Tuning a nanobody against a HicB-like antitoxin

A binder at this site must satisfy exposed polar groups along a beta sheet while covering the hydrophobic side chains on its face and beside a neighboring helix. Burying greasy surface is generally favorable, but any polar group stripped of water along the way needs a new partner. The target is a HicB-like antitoxin domain-containing protein from the Patescibacteria group, and the binder is a nanobody. All structures and binding effects here are predicted by computation, not observed in experiments.

Target sequence: MKATVLRYNTIIKKENKYYVAYVPTLGISDFGKTIDEAKKNVEKAISVHVTGLIKTKTEVPAPDNEEFYISQSRIIIPEKINFAF

Starting nanobody: EVQLVESGGGLVQPGRSLTLSCAASGFTVRFNIMGWYRQAPGKQRELVAAIGAVATFYADSVKGRFTISRDNAKNSIYLQMNSLRPEDTALYYCAIRDLAAFLSSSGGGYIYWGQGTQVTVSS

The predicted pose of the binder on its target:
Amino acid sequence: MKATVLRYNTIIKKENKYYVAYVPTLGISDFGKTIDEAKKNVEKAISVHVTGLIKTKTEVPAPDNEEFYISQSRIIIPEKINFAF
Amino acid sequence: EVQLVESGGGLVQPGRSLTLSCAASGFTVRFNIMGWYRQAPGKQRELVAAIGAVATFYADSVKGRFTISRDNAKNSIYLQMNSLRPEDTALYYCAIRDLAAFLSSSGGGYIYWGQGTQVTVSS
């Protein structure tokens, strides 16, 4: 039997002692004590969600196949700054 | 508009049980990490339990006594509190994260809170 591999971008942010994983294309999140745990949990959540969409004959969002990069832009401001919180 | 409405609090004797409910509107619970927090007088708000799609978390002080659960059809989460103790007395809040703001560097500004439900455990 041929299996289909789906790729969805996952963004992971450390929050306090835990890592939160977010999948923007599907609007799904989960968490874990490590990056690997958070990723593993959200992958399981993706599988459950996509399987549910298939079972209800609901359209599955297209997978994230395009190249995707995140970086930080560093700037230097020689002035005193008041930050909004 | 996002709204979180907690219910089920009350005055109970030690050793008894309560079930807290949190009904969400304007936001879908099944896609979000949700949690129960509590704040006793003079103390900081602390995380009691959290639930994701797979993961759950419990504070050490409540492990084995409290159970968090989710009902996606009712757009609600619950906290089953067993073997209640006087130190569990607090205002209990339900919370949900706005994932649209997830990448922003804003501190806790992406968390929505309910008004809270009071739990008092007293002989």

Numbering is sequential along each chain and follows no antibody scheme. Each candidate is built from and compared with the template, the best design so far.

Candidate 1 changes F to N at position 31 in CDR1 and A to S at position 53 in CDR2, and comes out level in the prediction. In the template, binder F31 lies against target I28 and H49, with a backbone hydrogen bond to target S29, and binder A53 has a backbone bond to target D30. Neither new residue can be placed reliably, so the contacts offer no explanation. The template stays.

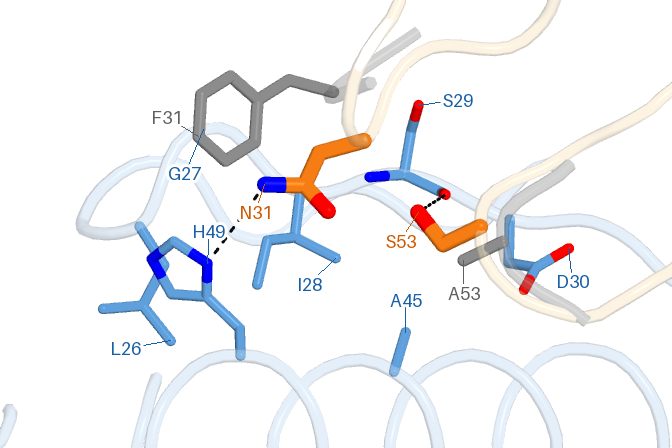
F to N at position 31 and A to S at position 53 near target I28, S29, D30 and H49, with old side chains gray, new ones orange and target residues blue. In every panel, a dashed line is a polar contact in that particular model; some don't hold up in repeat predictions, and the text doesn't count them.

Candidate 2 changes G to A at position 52 and A to I at position 53, and is predicted to improve binding. Binder G52 only grazes target D30 and F31, whereas alanine rests against both. Binder I53 trades the backbone bond to target D30 for contact with target I28, A45 and V48, a hydrophobic patch between strand and helix. Better filling of this space probably helps, though neither change is tested alone. Both enter the template.

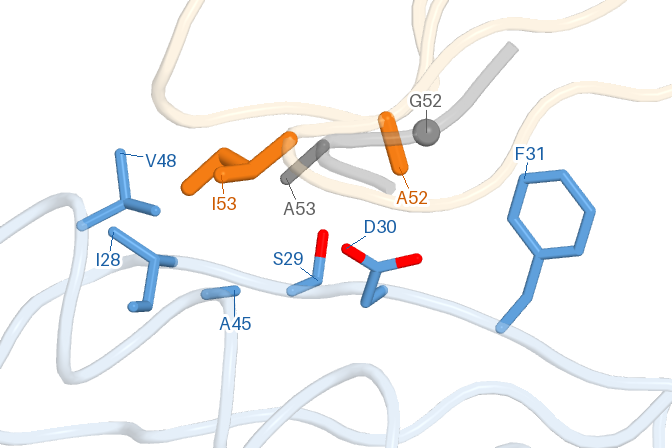
G to A at position 52 and A to I at position 53, with target I28, D30, F31, A45 and V48.

Candidate 3, R to S at position 30 in CDR1, leaves predicted binding about the same and is set aside. The arginine hydrogen-bonds to target H49, while serine finds no lasting partner. That bond seems to be worth little, perhaps because water can replace it.

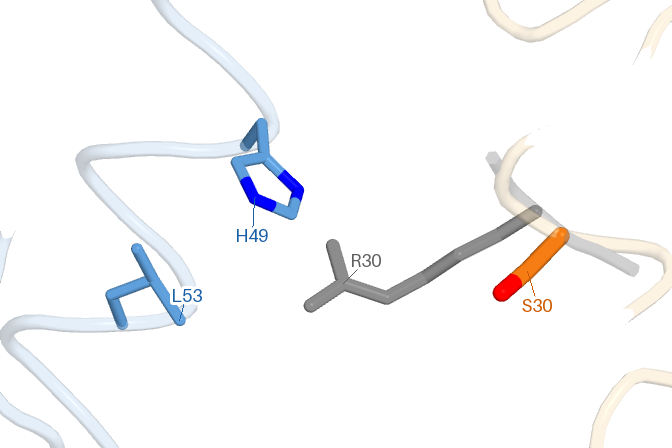
R to S at position 30, with target H49 and L53.

Candidate 4 changes R to Y at position 97 in CDR3 and ties with the template in the prediction. A salt bridge to target E15 gives way to a hydrogen bond and packing against the same residue, and binder G109 adds a backbone bond to it. The exchange appears roughly even, and the template keeps arginine.

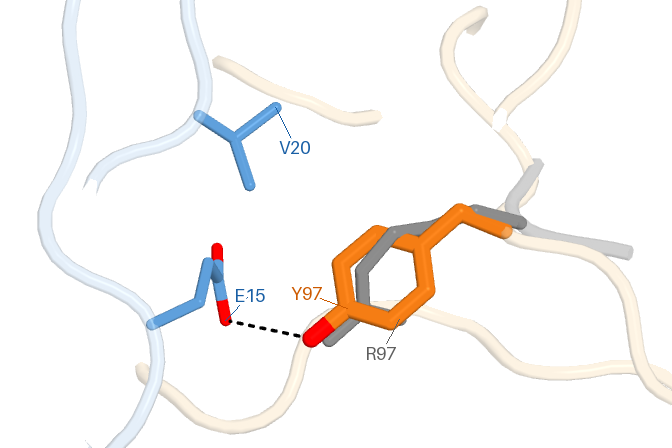
R to Y at position 97, with target E15 and V20.

Candidate 5 combines I to A at position 53 with L to F at position 103, and is predicted to destabilize the complex. Alanine gives up isoleucine's hold on target I28, A45 and V48, and merely brushes the surface. In CDR3, binder F103 keeps leucine's contact with target I11 but loses target I70. The emptied hydrophobic patch is a plausible cause, although either change could contribute. Neither is kept.

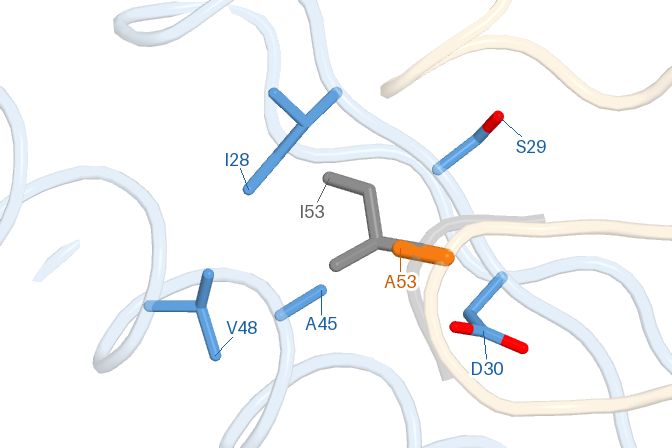
I to A at position 53, with target I28, A45 and V48.

Candidate 6, A to G at position 101, makes no appreciable difference to the prediction. Neither residue at this CDR3 position touches the target consistently, so there is little contact to lose. Alanine stays.

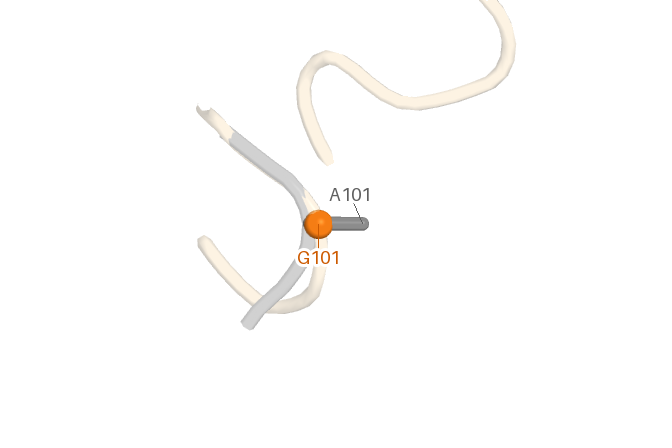
A to G at position 101, with no target residue near enough to draw.

Candidate 7 changes N to Y at position 32 and F to W at position 57, and predicted binding holds steady. Position 32 has no stable target contact in either form. Binder W57 still meets target F31 but loses target Y18, while binder G107 gains a backbone bond to target K13. The added bulk brings no evident benefit, and the template stands.

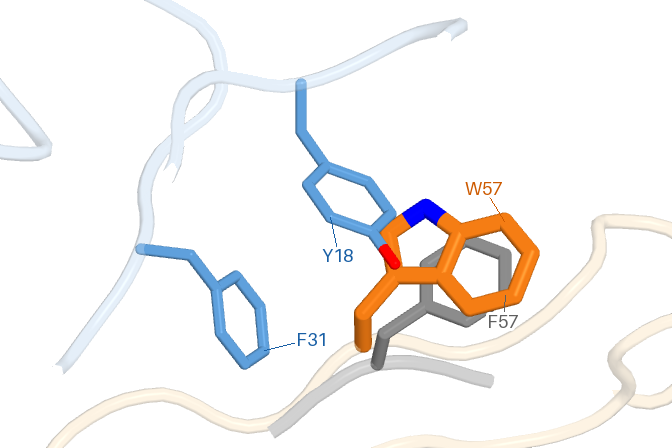
F to W at position 57, with target Y18 and F31.

Candidate 8, F to Y at position 31, comes out even in the prediction and is not adopted. Both rings lie against target I28 and H49, so the added hydroxyl appears to be tolerated without doing useful work.

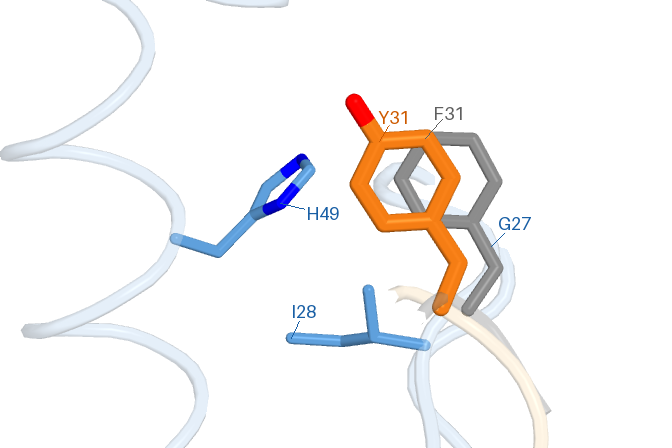
F to Y at position 31, with target G27, I28 and H49.

Candidate 9 changes V to N at position 54 and is predicted to impair binding severely. Binder V54 makes a backbone bond to target D30 and nestles among target D30, N41, K44 and A45. Asparagine yields no trustworthy placement, so the cause is uncertain. Its amide may have the wrong shape to find hydrogen-bond partners in this niche. Valine stays.

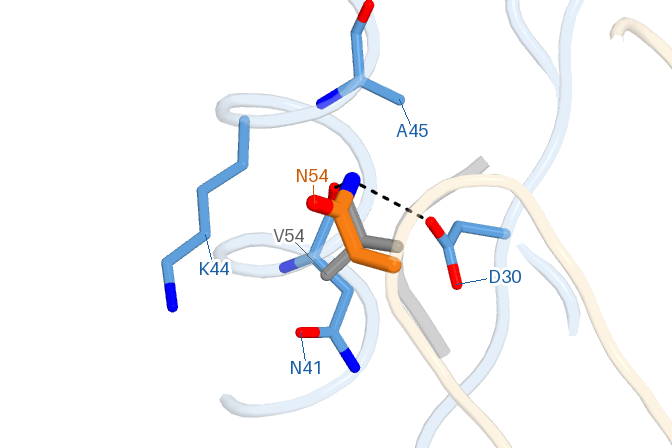
V to N at position 54, with target D30, N41, K44 and A45.

Candidate 10, with F to W at position 31 and V to T at position 54, comes out behind in the prediction. Binder W31 retains target H49 but loses target I28. Binder T54 keeps the backbone bond and adds hydrogen bonds to target D30 and the backbone of target N41, while its packing narrows to target K44 and A45. Binder F102 also picks up target I12. Lost packing may outweigh these gains, but the two changes cannot be separated, and both are dropped.

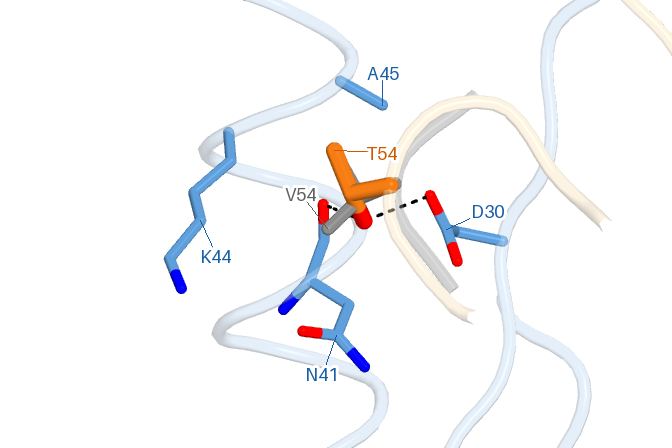
V to T at position 54, with target D30, N41, K44 and A45.

Candidate 11 changes A to D at position 50 and A to L at position 55, a pair predicted to destabilize the complex. Both new side chains press on target F31, and position 55 keeps its backbone bond to target D30. Farther away, binder F102 loses target I11 and Y22, while binder L99 gains target S29 and binder Y110 gains target E15. A charge beside an aromatic ring, or crowding that disturbs CDR3, could be responsible. The template is unchanged.

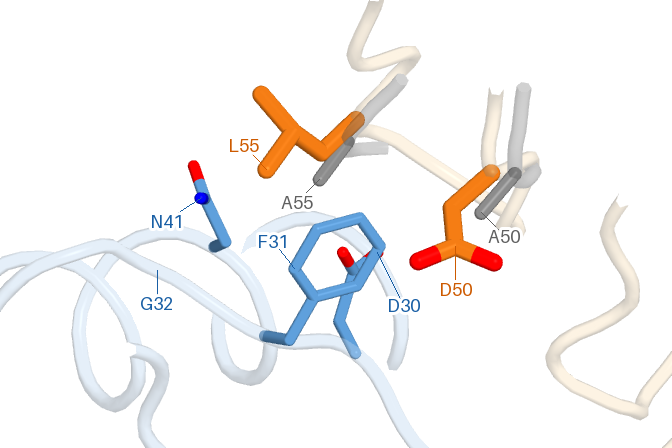
A to D at position 50 and A to L at position 55, with target D30, F31 and N41.

Candidate 12 carries A to K at position 52 and V to I at position 54, and comes out far behind in the prediction. The template residues fit against target D30, F31 and the helix, but their replacements cannot be located with confidence. A long, charged lysine may not fit where alanine sits, though it is not tested alone. Both changes are discarded.

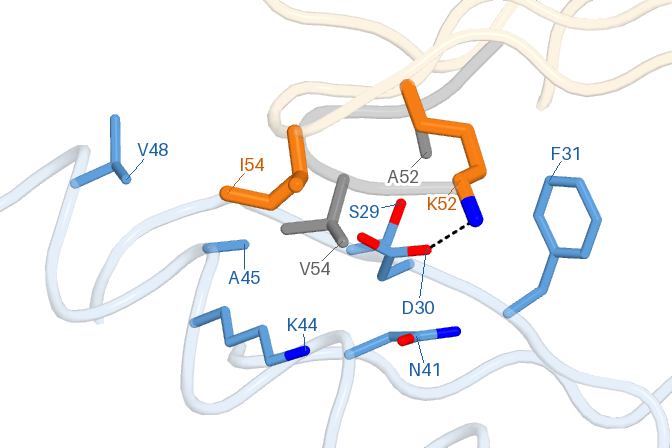
A to K at position 52 and V to I at position 54, with target D30, F31, N41, K44 and A45.

Candidate 13 changes F to N at position 31 and V to S at position 54, with little effect on predicted binding. Binder N31 loses target H49 but still touches target I28 and pairs backbone to backbone with target S29. Binder S54 keeps its backbone bond and adds hydrogen bonds to target D30 and the backbones of target N41 and A45. These may offset the reduced packing, so polarity alone does not rule out a residue at position 54. The template stays.

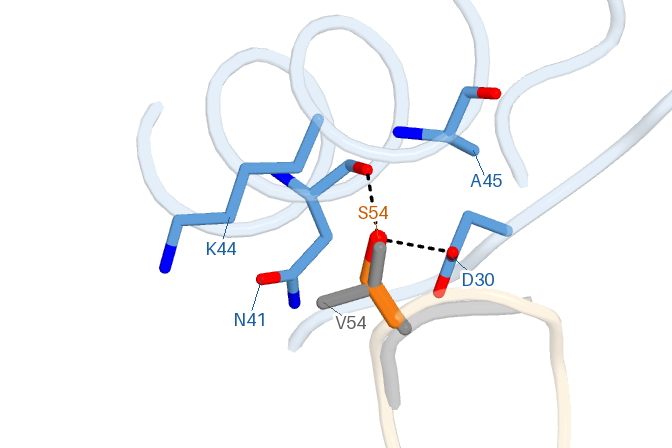
V to S at position 54, with target D30, N41, K44 and A45.

Candidate 14, with V to I at position 54 and A to S at position 55, matches the template in the prediction and is not retained. Isoleucine reproduces valine's contacts. Binder S55 adds hydrogen bonds to target D30, N41 and the backbone of target F31, perhaps just repaying the cost of shedding water. The tolerance of isoleucine here points toward lysine as the problem in candidate 12.

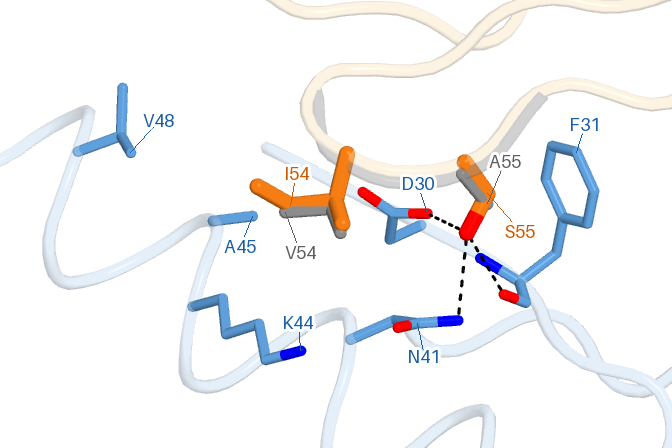
V to I at position 54 and A to S at position 55, with target D30, F31, N41, K44 and A45.

Candidate 15 changes R to G at position 97, and the predicted effect is neutral. The salt bridge to target E15 disappears and the nanobody settles differently. Binder N32 gains target I28 and S29, binder F31 leaves target H49, and binder I33 leaves target V20 and F31. The bridge may be dispensable, or the rearrangement may compensate for it. The change is not kept.

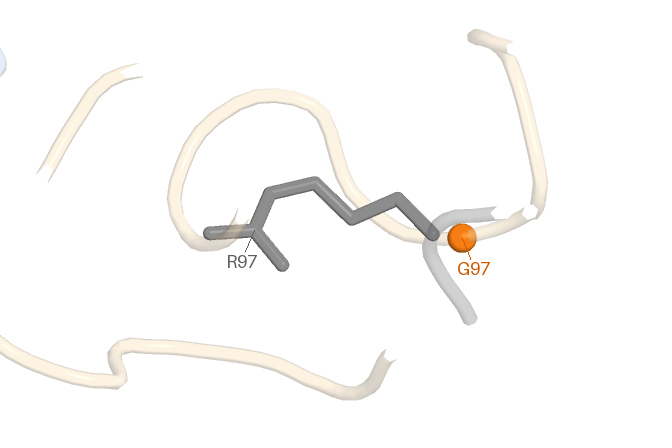
R to G at position 97, with the old binder overlaid on the new pose and no target residue near enough to draw.

Candidate 16 changes L to A at position 99 and S to G at position 106, and comes out ahead in the prediction. Alanine touches target Y22 just as leucine does, and position 106 has no persistent contact either way, so the contacts do not explain the gain. Smaller residues might let CDR3 settle with less strain. Both changes join the template.

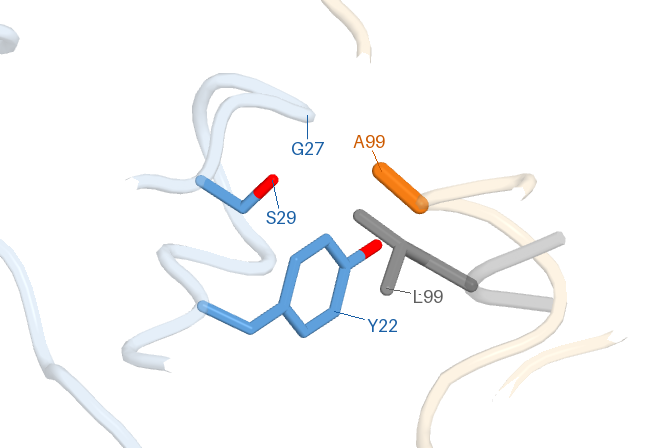
L to A at position 99, with target Y22, G27 and S29.

Candidate 17, A to F at position 99, is predicted to bind about as well as the template. The ring keeps target Y22 and reaches target V20 and S29 too. There is evidently room for a large residue, but the wider contact brings no predicted advantage, and alanine remains.

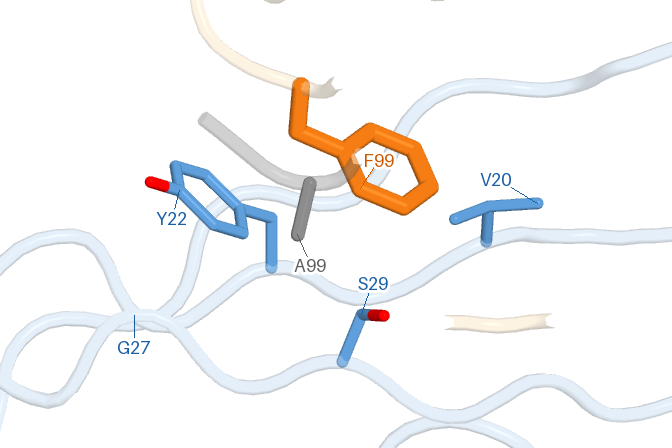
A to F at position 99, with target V20, Y22 and S29.

Candidate 18 changes R to Y at position 97 and is predicted to stabilize the complex. In place of the salt bridge, tyrosine hydrogen-bonds to target E15 and lies against target E15 and V20, while binder A100 gains target Y22. The same change is neutral in candidate 4, where the ring does not pack against target V20. The intervening changes at positions 99 and 106 may allow a closer fit. Tyrosine is adopted.

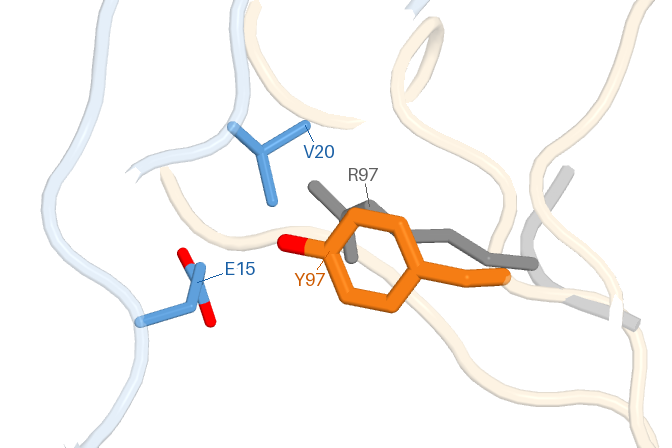
R to Y at position 97, with target E15 and V20.

Candidate 18 is the best design overall, carrying the new binder residues A52, I53, Y97, A99 and G106. It comes out far ahead of the starting nanobody in the prediction, with moderate confidence in the modelled interface.

Final nanobody: EVQLVESGGGLVQPGRSLTLSCAASGFTVRFNIMGWYRQAPGKQRELVAAIAIVATFYADSVKGRFTISRDNAKNSIYLQMNSLRPEDTALYYCAIYDAAAFLSSGGGGYIYWGQGTQVTVSS

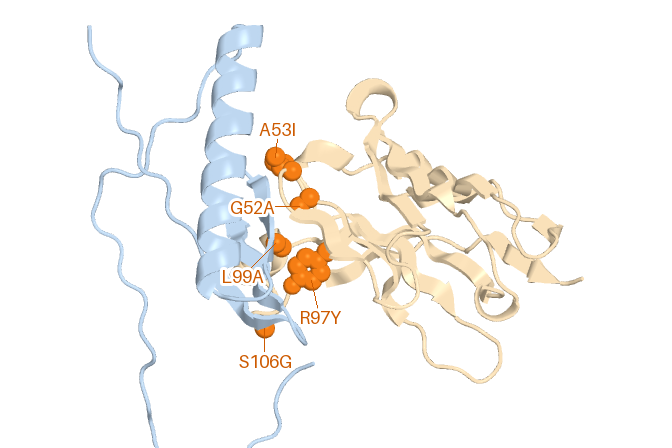
The whole final complex, with the target pale blue, the binder pale orange and side chains that differ from the start as orange spheres.

The predictions favor a binder whose CDR2 fits closely between strand and helix. That means a small alanine at position 52, a hydrophobic isoleucine at 53 reaching target I28, A45 and V48, and backbone bonds from positions 54 and 55 to target D30. Valine suits position 54, with isoleucine and serine each tolerated in one pairing. Nearby, binder F31 covers target I28 and H49, as tyrosine also can, while binder I33, A50 and F57 gather around target F31.

In CDR3, the predictions favor tyrosine at position 97 against target E15 and V20 when accompanied by binder A99 and G106, with binder F102 spanning target I11, K13, V20 and Y22. They argue strongly against asparagine at position 54. On the less certain evidence of paired changes, they also discourage charge at 50 or 52, shrinking 53, leucine at 55, and tryptophan at 31 together with threonine at 54. Throughout, they favor side chains that fit their surroundings over the simple addition of bulk or hydrogen bonds.